# Mutating a minibinder against a Chelatococcus reniformis monooxygenase

Our target was a monooxygenase from Chelatococcus reniformis, possibly just one domain of it.

Target sequence: MRKGQPMPVLLIVSYVPSEAQEAIAAADRRASAERINALDGFRWKFWVREAAAGTRGGVYLFDSLEAARAWGEPTRERLSAAGGREVTIRYLDFDEALSAVNHAPF

Starting minibinder: SSRRSRREIIQAFREAAERLLELYERSDNPRDQEEYLEEAIAMLEYVRENGGDAEEEEDAAGAGASQ

Every structure and effect you will meet here came from computation, not from experiment.

## Round 1: A12Q/L20F/E39D

We began with the starting design as the baseline. On the binder's first helix, A12 had no steady contact and L20 lay against target R78 and A81. On the second, E39 formed a salt bridge with target R78 but sat near the like-charged D28.

With A12Q/L20F/E39D, affinity was predicted to drop sharply. Yet Q12 hydrogen-bonded to the target backbone at E19 and A20, F20 added target A82, and D39 kept the bridge. Binder E34 and M43 each lost a contact, so perhaps the added bulk shifted the fit.

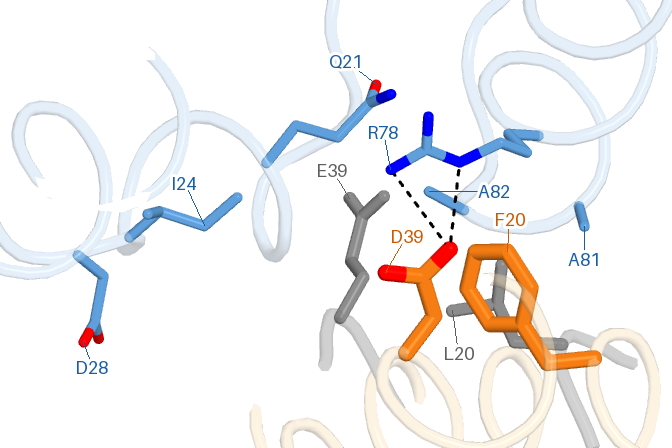
L20F and E39D near target D28, R78, A81 and A82, with old side chains gray, new ones orange and target residues blue. Each close-up shows one of several predicted models, with close polar atoms joined by dashes; the text follows the consensus of the predictions, so the two can differ.

## Round 2: A12Q/E39D/M43Y

Here A12Q and E39D came with a mutation of M43, which rested on target A20, Q21 and I24.

For this variant, predicted affinity declined. Q12 hydrogen-bonded to target E19 and D39 held its bridge. Y43 touched target I24 and A82 instead, while binder Y46 lost I24. A rigid ring may have suited that spot less than flexible methionine.

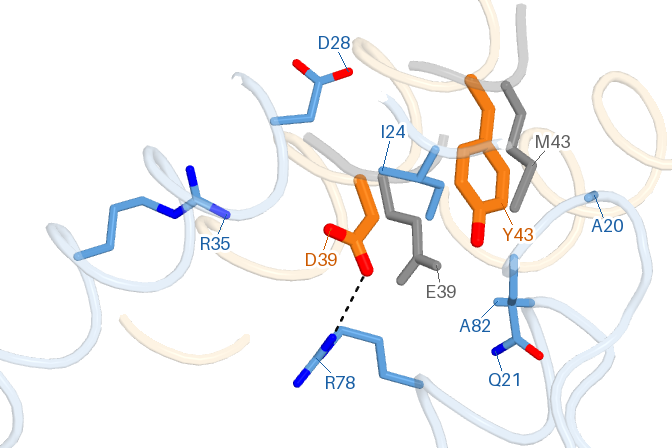
M43Y and E39D among target A20, Q21, I24, R78 and A82.

## Round 3: L20Y/L23M/R31A

Binder L20 touched target R78 and A81, L23 touched target E77, and R31, on the second helix, reached target A38 and L39.

The computed call on L20Y/L23M/R31A was far worse. The variant found no reliable placement, leaving no contacts to read. As in round 1, I would suspect the ring at position 20, though it never came alone.

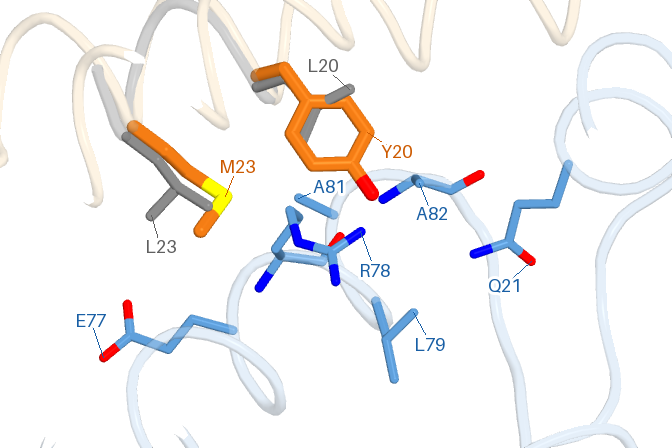
L20Y and L23M, overlaid on the earlier design's pose, near target E77, R78, A81 and A82.

## Round 4: R19W/A42F/Y46V

On the first helix, R19 hydrogen-bonded to the backbone of target A81. On the second, A42 met target I24, and Y46 covered target A23 and I24.

This variant lost a great deal of predicted affinity, and its position on the target became uncertain. Two large new rings might have been hard to accommodate.

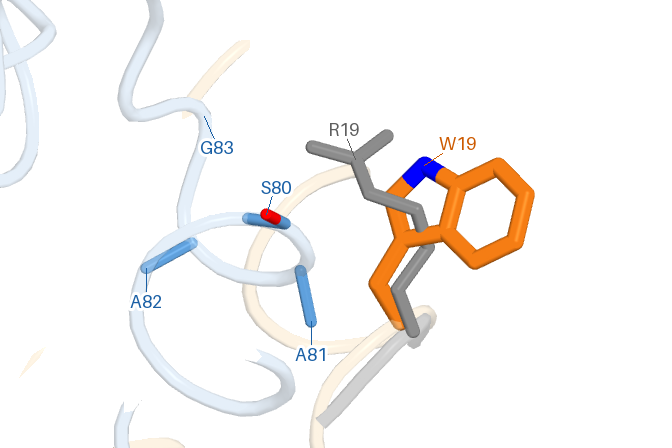
R19W, overlaid on the earlier design's pose, beside target S80, A81, A82 and G83.

## Round 5: L20F/E35L

Now L20, beside target R78 and A81, changed along with E35. That second-helix glutamate formed a salt bridge with target R35 and leaned on W71.

The modelled interface was far poorer than the baseline's, with no dependable binding arrangement. Leucine cannot form a salt bridge, which offered one explanation; crowding by F20 offered another.

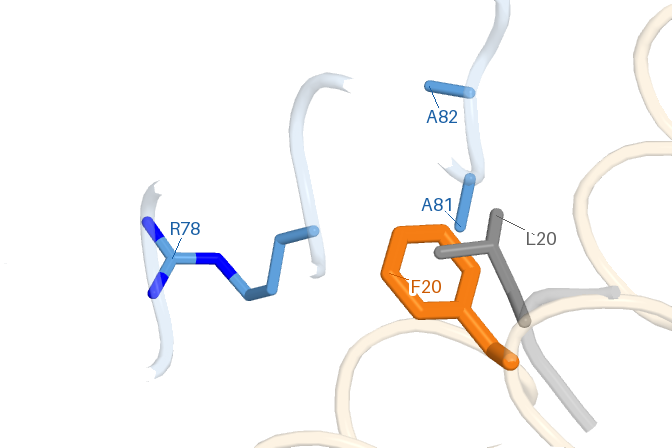
L20F beside target R78, A81 and A82.

## Round 6: F13Y/E34W

Binder F13 sat against target A20 and A23, and binder E34 lay along target R35.

With F13Y/E34W, affinity was expected to decrease. Both new residues kept those partners, but binder M43 and Y46 lost target I24. The larger side chains may have nudged the second helix away from that hydrophobic residue.

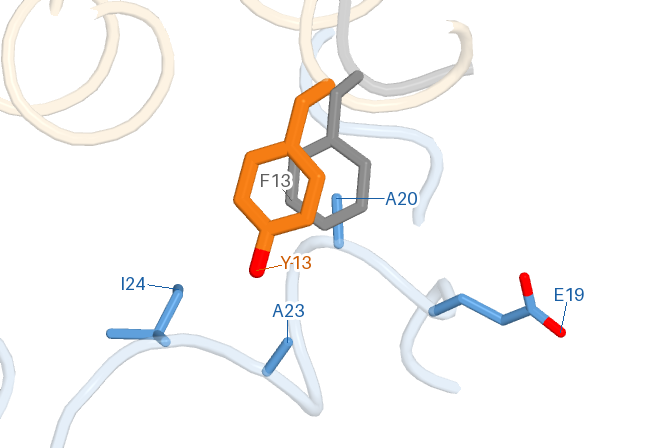
F13Y near target E19, A20, A23 and I24.

## Round 7: E35F/E39Y

Consider the binder's two glutamates together: E35 paired with target R35, and E39 with target R78.

For E35F/E39Y, computed affinity fell steeply, and no trustworthy complex emerged. Aromatic rings can stack on arginine, but here they probably could not replace two charge pairs.

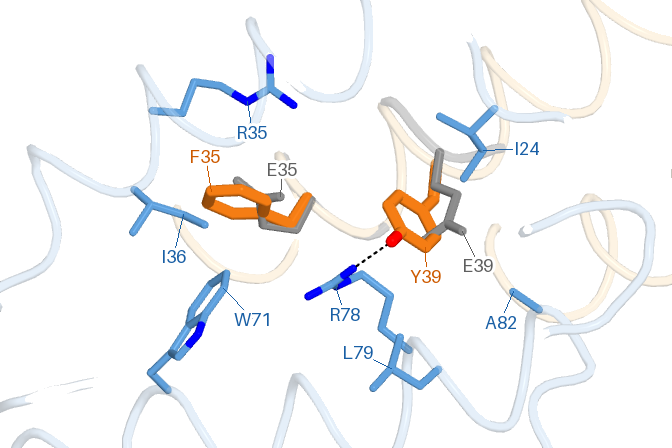
E35F and E39Y near target R35, W71 and R78.

## Round 8: L20F/E35D

Again we changed L20, next to target R78 and A81, and E35, the partner of target R35 and W71.

The prediction for L20F/E35D was much worse, without a settled pose. Aspartate kept the charge but is one carbon shorter. It may have fallen short of the arginine, or F20 may have done the damage by itself.

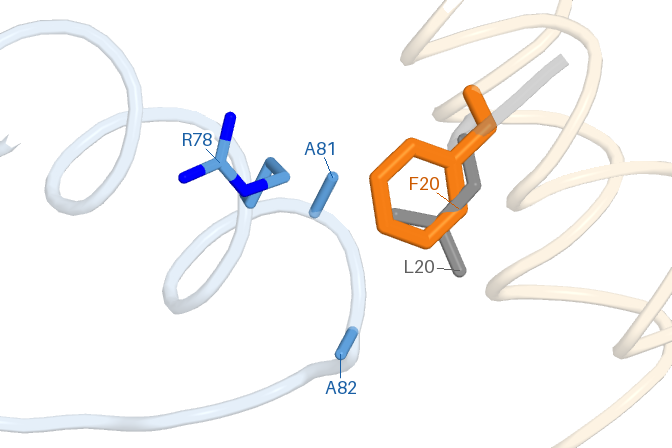
L20F with target R78, A81 and A82.

## Round 9: A16S/E34N

Binder A16, on the first helix, nestled against target A82, while E34 touched target R35.

The A16S/E34N variant roughly kept its predicted affinity, and the baseline stayed. S16 added a hydrogen bond to the backbone of target A82, which binder M43 now touched too, while N34 only grazed target R35. Either these changes were minor or they cancelled.

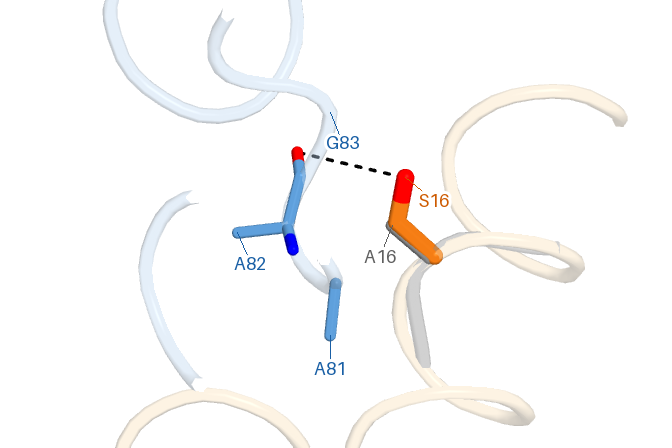
A16S beside target A81, A82 and G83.

## Round 10: A16L/E39K

This round paired A16, against target A82, with E39, between target D28 and R78.

The computed interface was far worse than the baseline's, and the binder could not be placed with confidence. Lysine put a positive charge where target R78 had enjoyed a negative partner, and leucine may have overfilled a space that accepted serine.

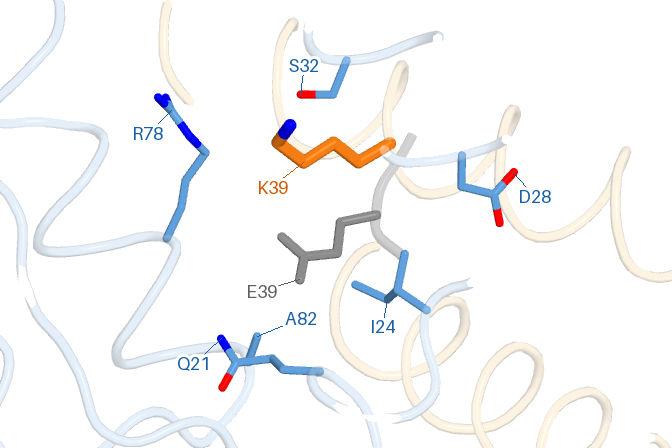
E39K near target I24, D28, R78 and A82.

## Round 11: R19W/Y36W/E39Y

Binder R19 held the backbone of target A81. On the second helix, Y36 lay against target R78, and E39 paired with its charge.

With these three mutations, predicted affinity dropped heavily, and no convincing pose remained. Once more the acid at 39 was gone, a plausible cause, though either tryptophan could have contributed.

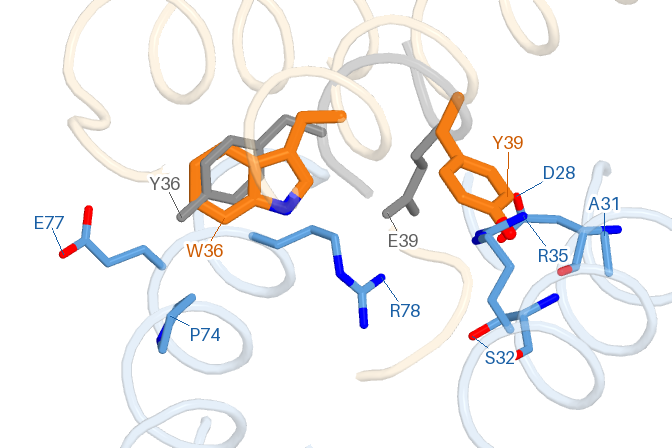
E39Y and Y36W, overlaid on the earlier design's pose, near target D28, P74, E77 and R78.

## Round 12: E39D/A42I

Binder E39 bridged to target R78 while close to D28, and one turn along, little A42 touched only target I24.

For E39D/A42I, predicted affinity improved, and this became the baseline. D39 kept the bridge and packed against target R78, no longer crowding D28. I42 spanned target I24 and D28, although binder M43 and Y46 lost I24. Less repulsion and better filling probably helped. Remember, though, that E39D also appeared in two losing variants, so its own share was unclear.

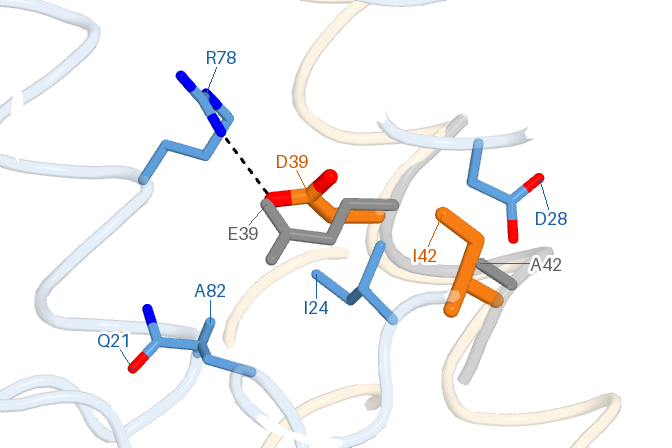
E39D and A42I among target Q21, I24, D28 and R78.

## Round 13: R4N/L20M/E34W

In the new baseline, R4, in the binder's opening loop, formed a salt bridge with target E19. L20 fitted against target R78, A81 and A82, and E34 against target R35.

The computed verdict was far worse. N4 had a hydrogen bond in place of the bridge, M20 and W34 kept their partners, and binder M43 traded target A20 for A82. The lost charge pair may have mattered, but these modest changes hardly explained so large a drop.

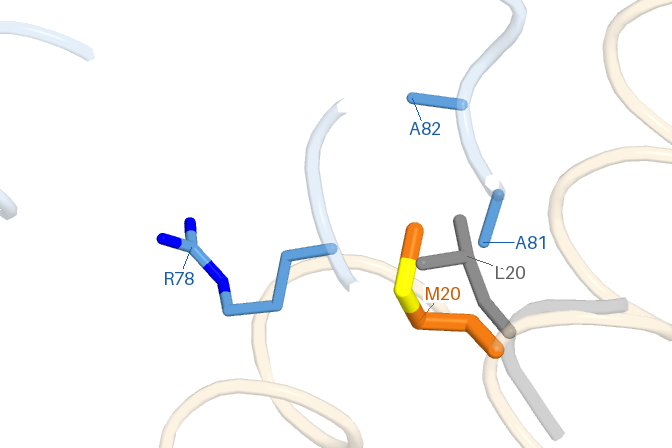
L20M against target R78, A81 and A82.

## Round 14: E35G/I42L/Y46L

Along the second helix, E35 engaged target R35 and W71, I42 touched target I24 and D28, and Y46 touched target A23.

This variant lost much of its modelled affinity. G35 merely brushed target R78, L42 lost target I24, and L46 touched target A20 and A23. Binder E38 picked up a bridge to target R35, evidently not enough. Glycine also tends to loosen a helix.

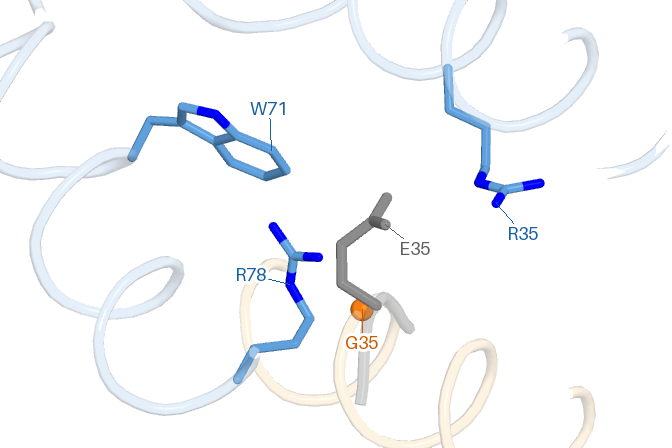
E35G near target R35, W71 and R78.

## Round 15: I10L/F13A/R31Q

Binder I10, on the first helix, made no steady contact. F13 pressed on target E19, A20 and A23, and R31 touched target L39.

The predicted interface was far better than the baseline's, so we carried all three mutations forward. L10 still had no steady partner, Q31 kept target L39, and A13 scarcely reached target A20, which binder Y46 now touched. Notice that a large side chain disappeared. Perhaps removing it let the helices settle closer, but no variant tested F13A alone.

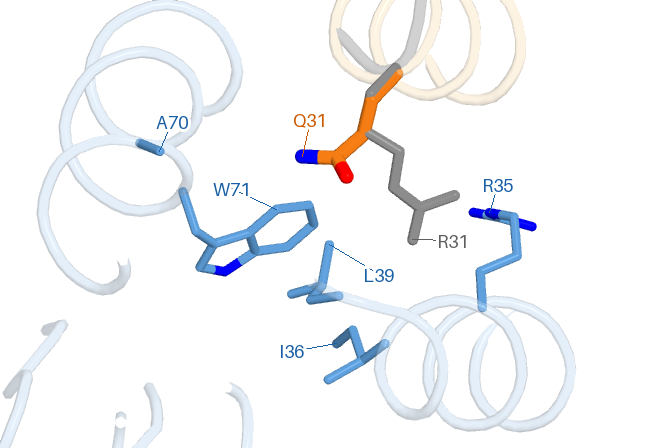
R31Q near target R35, L39 and W71.

## Round 16: R4H/E35R/D39E

All three binder residues made salt bridges: R4 with target E19, E35 with target R35, and D39 with target R78.

With R4H/E35R/D39E, affinity was expected to fall sharply. Only the bridge at 39 survived. H4 simply touched target E19, and the binder's new R35 lay on target W71. Several contacts shifted elsewhere, but the likeliest costs were two lost bridges and a positive charge in an arginine-rich patch.

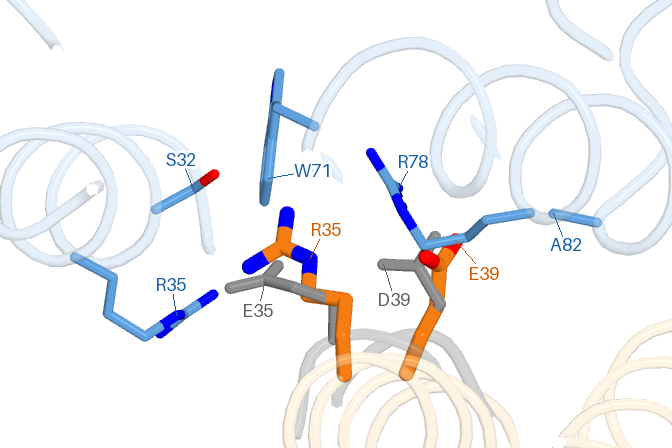
E35R and D39E near target R35, W71 and R78.

## Round 17: R4K/E38K

Binder R4 paired with target E19, and E38, on the second helix, lay against target R35.

For R4K/E38K, computed affinity declined. K4 preserved the bridge, whereas K38 brought a like charge close to target R35, and binder E34 lost touch with that arginine. Repulsion from K38 seemed the more likely cause.

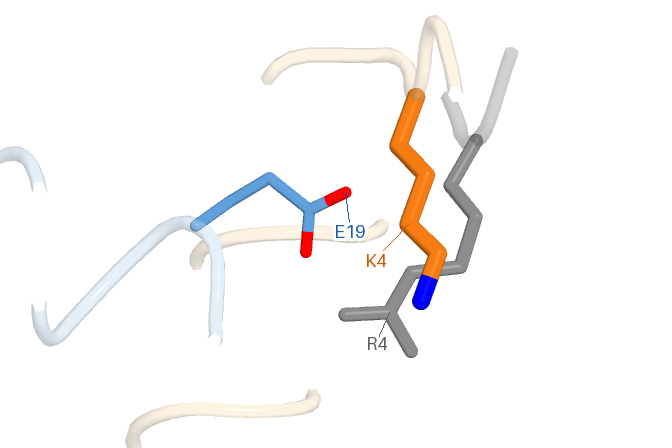
R4K beside target E19.

## Round 18: R19N/Q31R

Binder R19 touched target A81 and hydrogen-bonded to its backbone, and Q31 touched target L39.

The prediction for R19N/Q31R showed no real difference, and we kept the baseline. N19 retained the contact without the hydrogen bond, while R31 reached target L39 and W71. Unless the effects cancelled, that bond was dispensable, and R31Q was not the main source of the gain in round 15.

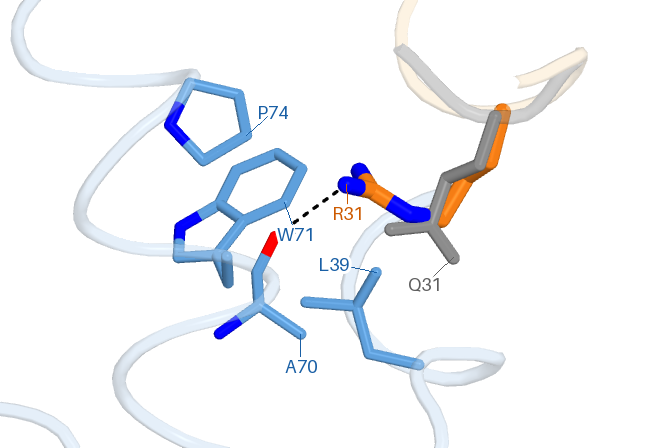
Q31R near target L39, A70, W71 and P74.

## Round 19: E35Q/Y46V

Binder E35 held target R35 and W71, and Y46 covered target A20 and A23.

The E35Q/Y46V variant lost predicted affinity. Q35 touched target W71 and R78 but made no salt bridge, and V46 shifted to target A23 and I24. Binder E38 again bridged to target R35, while L20, Q31 and E34 each lost a contact. Glutamine nearly matches glutamate in shape, so I would suspect the missing charge, though the smaller V46 could share the blame.

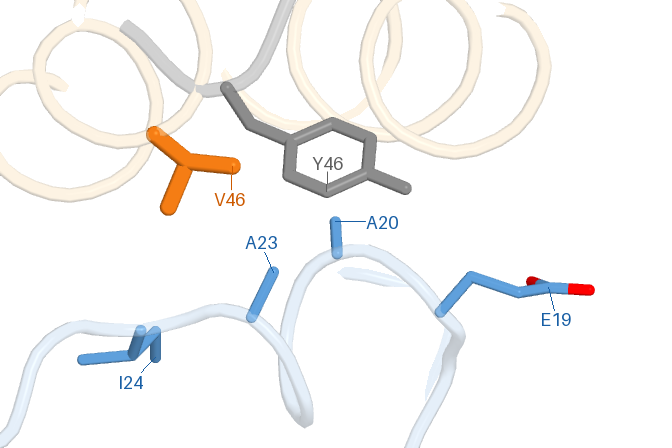
Y46V near target E19, A20, A23 and I24.

## What this target wants

The best design came from round 15 and carried I10L/F13A/R31Q/E39D/A42I. It was predicted to bind far better than the start, with a confidently modelled interface.

Final sequence: SSRRSRREILQAAREAAERLLELYERSDNPQDQEEYLEDAIIMLEYVRENGGDAEEEEDAAGAGASQ

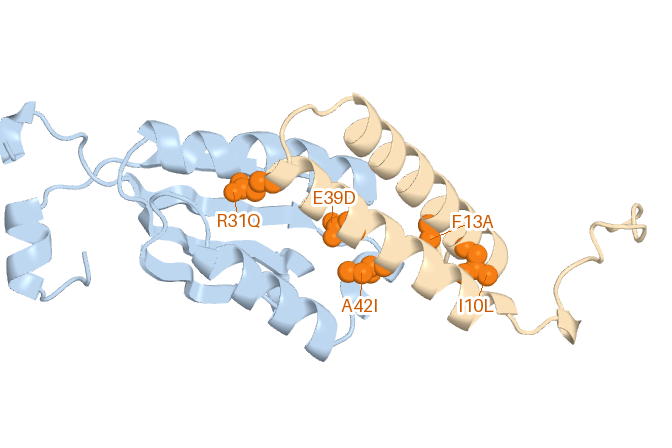
The final complex, with the target pale blue, the binder pale orange and side chains that differ from the start as orange spheres.

So what should you take away? Mutations always came in groups, so these are patterns rather than isolated effects. The predictions favored acids facing the target's arginines: glutamate at binder position 35 for target R35, and aspartate at 39 for target R78. They also favored a positive residue at binder position 4 for target E19.

Around those charges, they favored modestly sized packing: leucine at 20 against target R78, A81 and A82, isoleucine at 42 against target I24, and small residues at 13 and 16. Binder M43 and Y46 were best left in place over target A20 and A23. Positions 19, 31 and 34 appeared to tolerate some polar substitutions.

The predictions argued against positive charges at binder positions 35, 38 and 39, and against adding bulk in the form of aromatic rings. Every variant that introduced a new or larger ring of phenylalanine, tyrosine or tryptophan fared worse, as did every one that replaced L20 or E35.